Student: How does a binder grip a site where greasy phenylalanines and leucines lie among lysines and aspartates? It has to cover the nonpolar groups without stranding the charges. The target is a Bacteroidota protein containing a Phage-Barnase-EndoU-ColicinE5/D-RelE like nuclease 3 domain, and the design is a 94-residue minibinder.

Target sequence: MKRKCKKIISTKDGTRAIYIDDENSAEILEYINRDDRHKKKFKFITDLILGKFKNTDLYDKEDIDDSCKDVTVMKFFKGQENDRIYCKEVKSDKGVFVVVAGILHTRKKSQKNSSKEKSLITKLGKYDYEV

Starting binder: NEKEKNKVKITKEGLKEFIKALGKLIAKKKEIMKEFGFTEKEYKAYAQFKLFKILLANFNEKSVEEALKLISKNFKISLKDLRKEFKEQIKELN

Modelled complex:
């Protein structure tokens, strides 16, 4: 059974798009719309993705093993909150390049939890999205 | 001759837009960084992105070198990297 997601942004020519995970959409939408700072950060990160501008400080691969080769991450507020939205890159039936915002993970500074992060990345890597 | 005037206008309008955006980015650095929660490195990427969009919309390839030099000087981004990245973006337009 394929996991549901919905389009929230696309390029004018329809070749690239941002989707959001249906089950997690309320949490992710609250986060990216929390205030102007969050809205602007998300807008810029997605502008880079849709425009094919590379910047690993803002959007990078998180392919920790073969099961997660299409998992990426949007990085919010480096050196501050260090929040992450783990994403999956998917090619649709029509050949559209899609990035699905899948799982929000907020981080606390003084805490190390690499096993928690790996668990979320692995979980997302197993999702099979209907795009 | 109207075609020549139209080419000059398009280039002139693009140059005005570029200089205006460059000045705003320099003058409002602290404000923009606070608004977006940017690090210095992220702000450089933002400035490059905004200026590249103007260049890609308004200049032919032969006229962009001076603009890339201005970006390099004012934001301390490698001119070599700017040339490479701009060339890649031109390919995406075509």
């Amino acid at each position: 059974m394929k996991r549901k997601c919905k389009k929230i942004i696309s390029t004018k020519d329809g070749t690239r798009a941002i989707y959001i995970d249906d089950e997690n959409s309320a949490e992710i939408l609250e986060y990216i719309n929390r205030d102007d700072r969050h809205k602007k950060k998300f807008k810029f990160i997605t502008d880079l993705i849709l425009g094919k501008f590379k910047n690993t400080d803002l959007y990078d691969k998180e392919d920790i093993d073969d099961s997660c080769k299409d998992v990426t991450v949007m990085k919010f507020f480096k050196g501050q909150e260090n929040d992450r939205i783990y994403c999956k890159e998917v090619k649709s039936d029509k050949g559209v390049f899609v990035v699905v915002a899948g799982i929000l993970h907020t981080r606390k500074k003084s805490q190390k939890n690499s096993s928690k992060e790996k668990s979320l990345i692995t979980k997302l890597g197993k999702y099979d999205y209907e795009v | 001759n109207e075609k020549e005037k139209n080419k000059v206008k398009i280039t002139k309008e693009g140059l005005k837009e570029f200089i205006k955006a460059l000045g705003k980015l320099i003058a409002k650095k602290k404000e923009i960084m606070k608004e977006f929660g940017f690090t210095e490195k992220e702000y450089k990427a933002y400035a490059q992105f905004k200026l590249f969009k103007i260049l890609l919309a308004n200049f032919n390839e032969k006229s962009v070198e001076e603009a890339l030099k201005l970006i390099s000087k004012n934001f301390k981004i490698s001119l070599k990297d700017l040339r490479k990245e701009f060339k890649e973006q031109i390919k995406e337009l075509n």

Tutor: Everything said here about structures and binding comes from computed predictions, not measurements. Each round edits the parent sequence, meaning the best design so far, and is compared with it. Residues belong to the binder unless I call them the target's.

Student: What comes of leucine in place of Phe36, aspartate in place of Lys73 and lysine in place of Gln89?

Tutor: Computed binding goes down. In the parent sequence, Phe36 rests against target Lys40 and Phe44, while Gln89 hydrogen-bonds to the backbone of target Gly51 and Lys52. Lys73 has no steady contact. The variant has no reliable placement, so the cause is unclear.

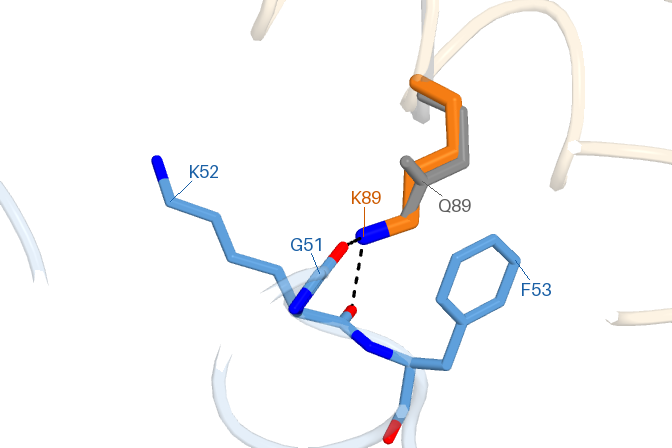
Lysine (orange) in place of Gln89 (gray), with target Gly51, Lys52 and Phe53 in blue. In every panel, a dashed line is a polar contact in that particular model; only those that persist from model to model count as bonds in the text.

Student: And valine in place of Tyr46, aspartate in place of Gln89 and tyrosine in place of Glu92?

Tutor: These are expected to reduce affinity greatly, and the pose is uncertain. Tyr46 normally leans on target Phe44, and Glu92 forms a salt bridge with target Lys52. Valine has less reach and tyrosine lacks the charge, so both contacts may suffer.

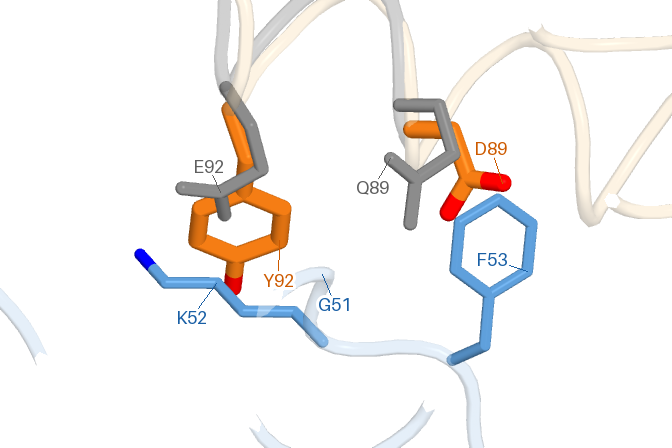
Aspartate in place of Gln89 and tyrosine in place of Glu92, overlaid on the parent's pose beside target Gly51, Lys52 and Phe53.

Student: What about alanine in place of Phe36, lysine in place of Gln89 and glutamine in place of Asn94?

Tutor: Computed binding holds about level, and the parent sequence stays. Ala36 only grazes the target. Lys89 keeps the hydrogen bond to target Gly51 and the contact with target Phe53, but Glu92 loses its salt bridge. Position 94 makes no steady contact either way. Apparently neither Phe36 nor Gln89 is indispensable.

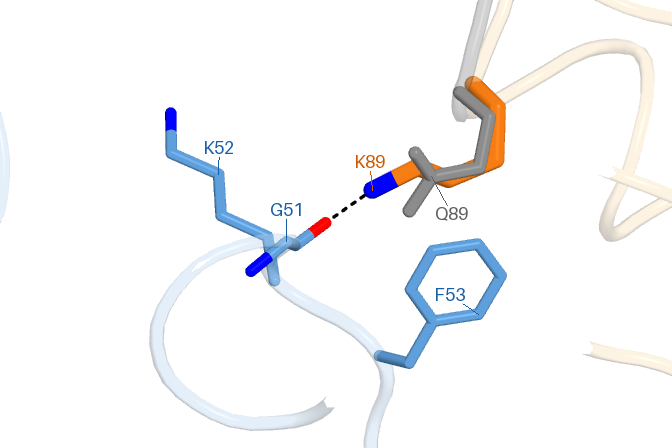
Lysine in place of Gln89, near target Gly51, Lys52 and Phe53.

Student: How about glutamate in place of Lys3 and leucine in place of Phe38?

Tutor: Computed binding goes up, and both edits enter the parent sequence. Leu38, in a loop, lies against target Lys41 and Phe44 just as phenylalanine does, so a ring seems unnecessary there. Position 3 is outside the interface, and the contacts don't reveal which edit helps.

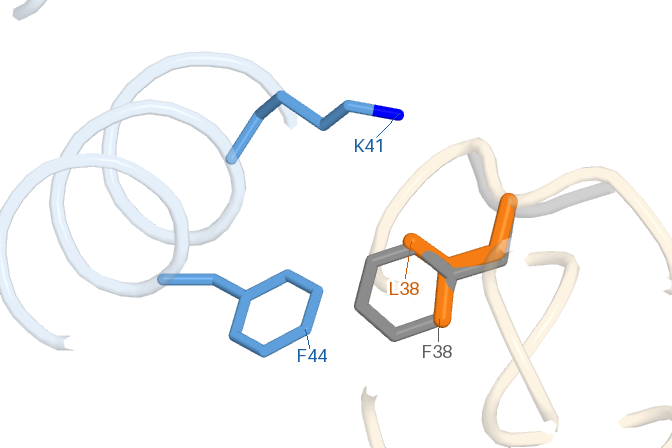
Leucine in place of Phe38, with target Lys41 and Phe44.

Student: What follows from tyrosine in place of Glu35, alanine in place of Phe49 and tryptophan in place of Gln89?

Tutor: Computed binding goes down sharply, leaving no dependable pose. Glu35 ordinarily pairs with target Lys40, and Phe49, on the second helix, touches target Phe44, Asp47, Leu48 and Phe53. Alanine probably leaves a hollow there, though the other edits may share the blame.

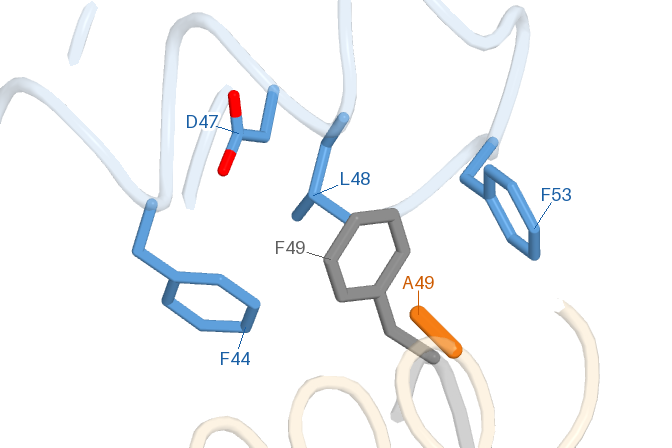
Alanine in place of Phe49, overlaid on the parent's pose with target Phe44, Asp47, Leu48 and Phe53.

Student: And tryptophan in place of Lys34, tyrosine in place of Thr39 and methionine in place of Phe52?

Tutor: That set is expected to reduce affinity markedly. In the parent sequence, Lys34 brushes target Arg37, Thr39 meets target Lys78 and Phe52 lies on target Phe53. The new rings may be too bulky around the loop, but without a trustworthy pose that remains a guess.

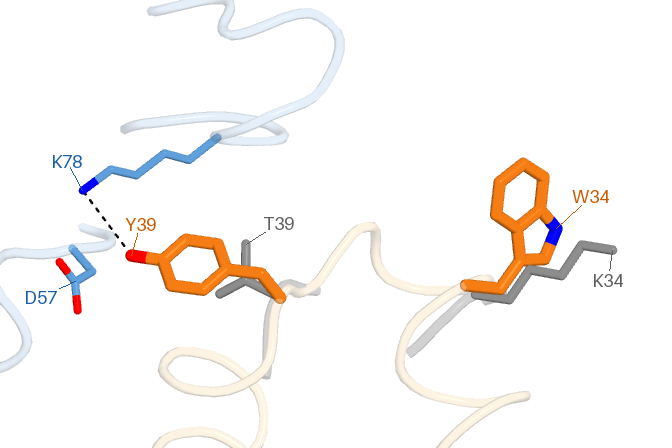
Tyrosine in place of Thr39 and tryptophan in place of Lys34, with target Asp57 and Lys78.

Student: What about phenylalanine in place of Leu38 and lysine in place of Glu92?

Tutor: Computed binding goes down. Position 38 keeps its partners. Lys92 trades the salt bridge with target Lys52 for a backbone hydrogen bond, and Gln89 loses its bond to target Gly51. Putting like charges together plausibly costs something, as may undoing the leucine edit.

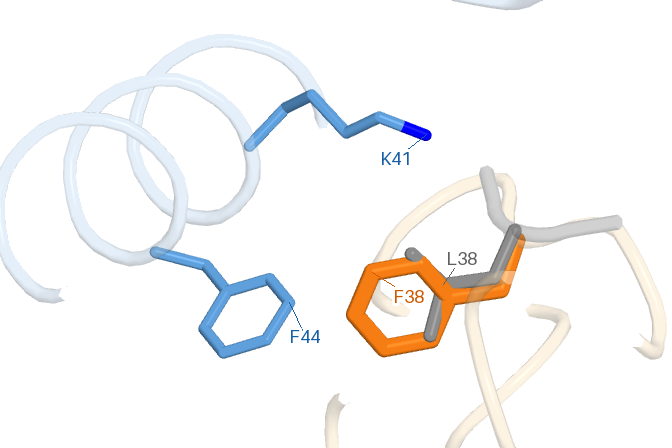
Phenylalanine in place of Leu38, beside target Lys41 and Phe44.

Student: This round has aspartate in place of Lys34 and leucine in place of Phe52. How does it fare?

Tutor: It is expected to reduce affinity. Position 34 still skims target Arg37, and Leu52 still meets target Phe53, which Glu85 now touches too. These contacts don't explain the decline.

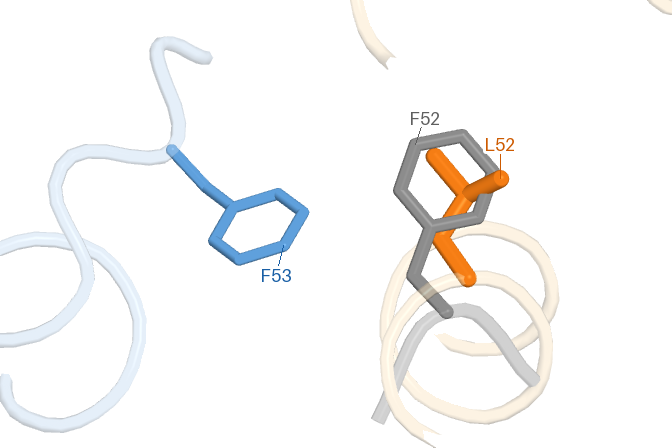
Leucine in place of Phe52, with target Phe53.

Student: What about asparagine in place of the binder's Lys41 and tryptophan in place of Glu42?

Tutor: Computed binding goes down a long way, and the binder's placement becomes doubtful. The parent sequence has complementary salt bridges here: binder Lys41 with target Asp57, and Glu42 with the target's own Lys41. Neutral replacements can form neither, and tryptophan may also crowd target Leu58, which Glu42 touches.

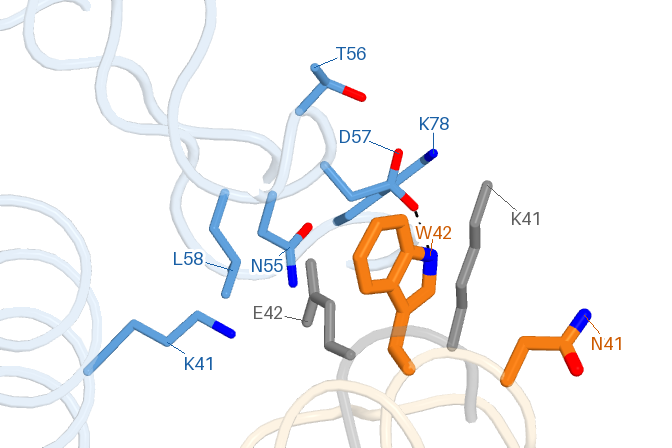
Tryptophan in place of Glu42 and asparagine in place of binder Lys41, with target residues including Lys41, Asp57 and Leu58.

Student: And aspartate in place of Glu35, tryptophan in place of Phe36 and leucine in place of Phe49?

Tutor: Together they are expected to reduce affinity severely, with no clear pose. Each keeps its charge or nonpolar character but changes size. Aspartate may fall short of target Lys40, tryptophan may crowd target Phe44, and leucine may cover less of the patch beneath Phe49.

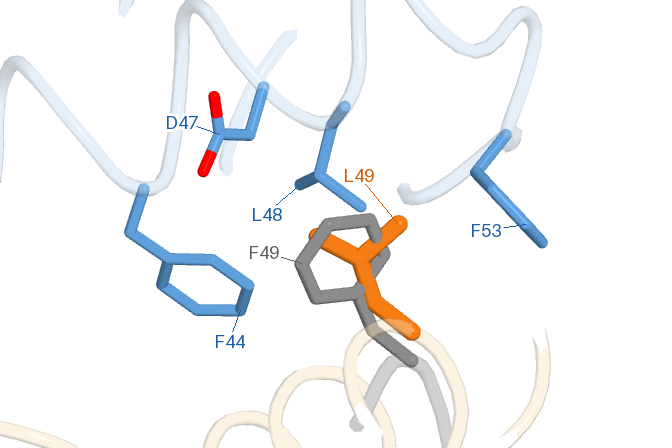
Leucine in place of Phe49, among target Phe44, Asp47, Leu48 and Phe53.

Student: What comes of glutamate in place of Lys9, glutamate in place of Gln48 and leucine in place of Ala67?

Tutor: Computed binding goes up greatly, and all three join the parent sequence. None of these positions steadily touches the target, before or after, so contacts offer no explanation. Extra negative charge might suit the lysine-rich site, or leucine on the third helix might steady the binder's fold.

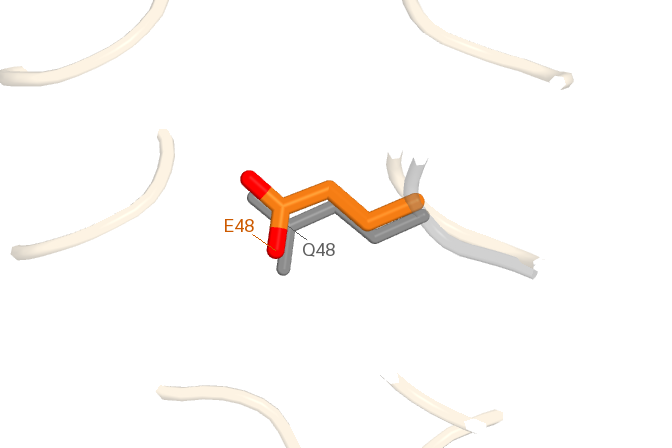
Glutamate in place of Gln48, with no target residue near enough to draw.

Student: How about glutamate in place of Lys5, alanine in place of Leu67 and lysine in place of Glu92?

Tutor: Computed binding goes down steeply. Lys92 again bonds to the backbone of target Lys52 and gives up the salt bridge, while positions 5 and 67 remain outside the interface. The drop exceeds that of the earlier Lys92 round, which could mean Leu67 matters, but no edit is isolated.

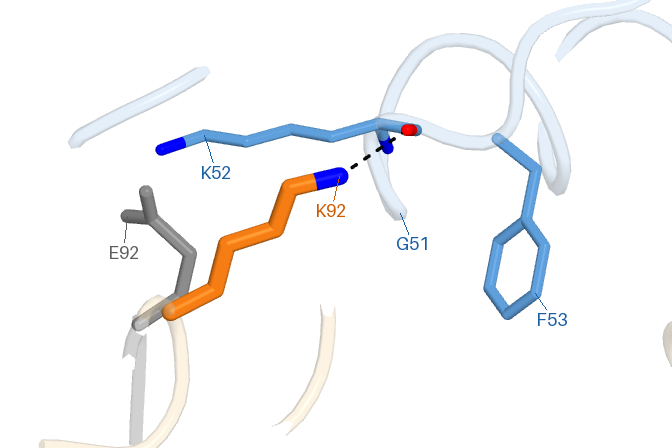
Lysine in place of Glu92, with target Gly51, Lys52 and Phe53.

Student: And lysine in place of Tyr46, with serine in place of Gln89?

Tutor: This pair is expected to reduce affinity strongly, and no convincing pose emerges. Lysine would replace the ring against target Phe44 with a positive charge near the target's lysines. Serine may be too short for glutamine's hydrogen bonds to the target backbone.

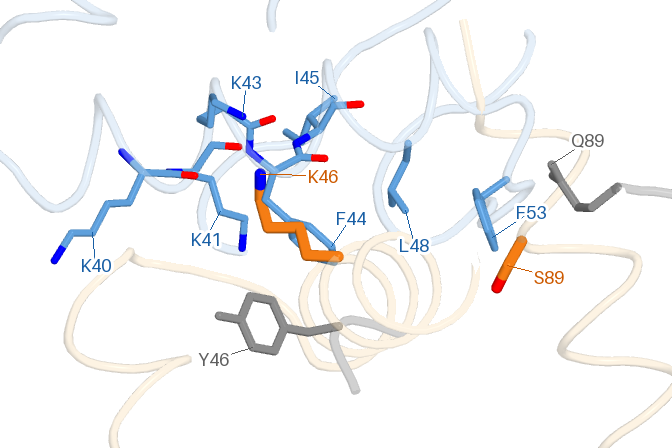
Serine in place of Gln89 and lysine in place of Tyr46, overlaid on the parent's pose with target residues including Lys41, Phe44 and Phe53.

Student: What about glutamate in place of the binder's Lys41 and glutamine in place of Glu42?

Tutor: Computed binding goes far down, again without a reliable pose. Glu41 would face the like charge of target Asp57, and Gln42 cannot form a salt bridge with target Lys41. Since glutamine is about glutamate's size, charge looks a likelier cause than bulk.

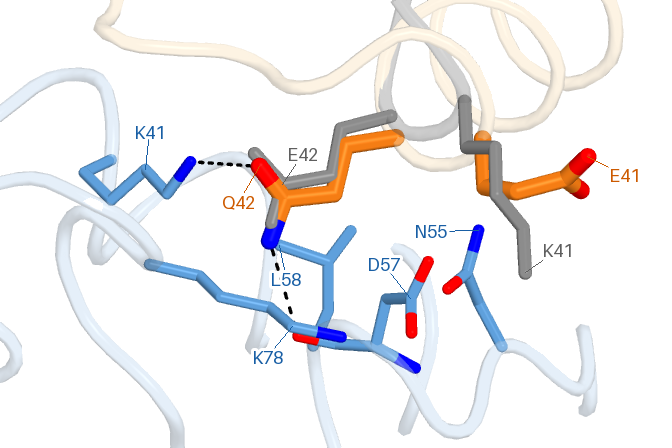
Glutamine in place of Glu42 and glutamate in place of binder Lys41, with target residues including Lys41, Asp57 and Leu58.

Student: And tyrosine in place of Phe52, arginine in place of Glu85 and glutamine in place of Glu92?

Tutor: These are expected to reduce affinity. Tyr52 stays against target Phe53, but Arg85 loses the contact that Glu85 now makes with that ring in the parent sequence. Gln92 touches target Lys52 without a salt bridge. Either loss could contribute.

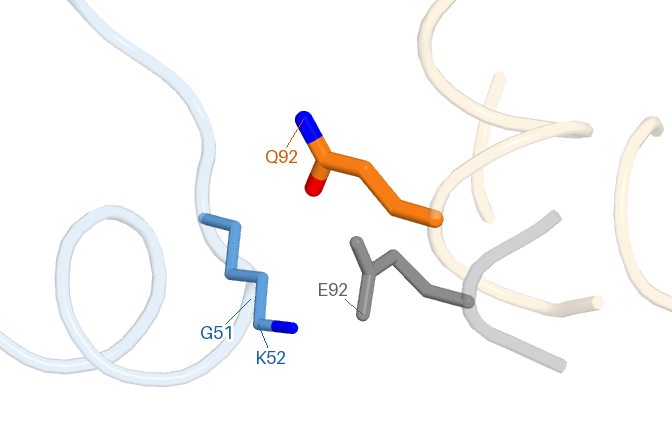
Glutamine in place of Glu92, near target Gly51 and Lys52.

Student: What follows from aspartate in place of Ala27 and methionine in place of Phe52?

Tutor: Computed binding goes up, and both edits are kept. Met52 preserves the contact with target Phe53, perhaps fitting its flexible chain around the ring. Position 27 gains a negative charge but no steady contact, and either edit could be responsible. Methionine's earlier poor showing may therefore reflect its companions, Trp34 and Tyr39.

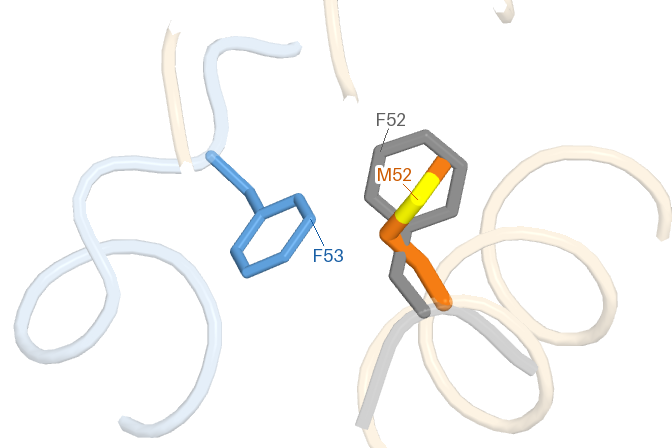
Methionine in place of Phe52, beside target Phe53.

Student: Which design comes out best overall?

Tutor: That one, with computed binding far above the start. It carries Glu3, Glu9, Asp27, Leu38, Glu48, Met52 and Leu67.

Final binder: NEEEKNKVEITKEGLKEFIKALGKLIDKKKEIMKEFGLTEKEYKAYAEFKLMKILLANFNEKSVEELLKLISKNFKISLKDLRKEFKEQIKELN

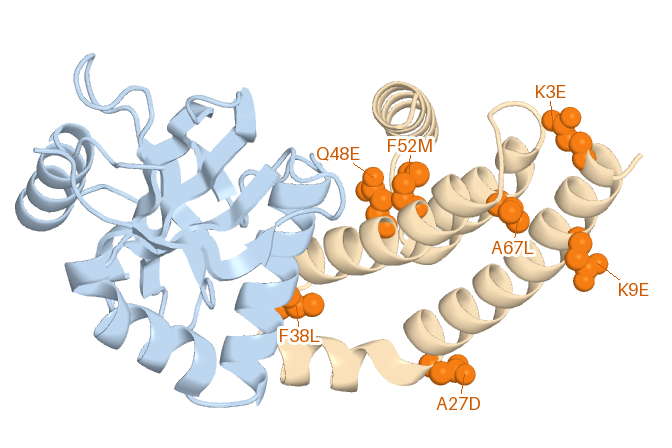
The whole final complex, with the target pale blue, the binder pale orange and side chains that differ from the start as orange spheres.

Student: So what does this target want from a binder?

Tutor: The predictions favor a nonpolar center over target Phe44, Leu48 and Phe53, with rings at binder positions 46 and 49. Leucine serves at 38 and methionine at 52, while Phe36 and Gln89 make contacts that seem more negotiable.

Around that center, they favor matched charges: Glu35, Glu42 and Glu92 facing target Lys40, Lys41 and Lys52 respectively, and binder Lys41 facing target Asp57. Every improvement also adds negative charge outside the interface, although some losing rounds do too, and Leu67 looks worth keeping.

They disfavor replacing the rings at 46 and 49, neutralizing or reversing the paired charges, and adding large rings at 34 and 39. Because the edits always come in groups, each single-position preference remains an inference.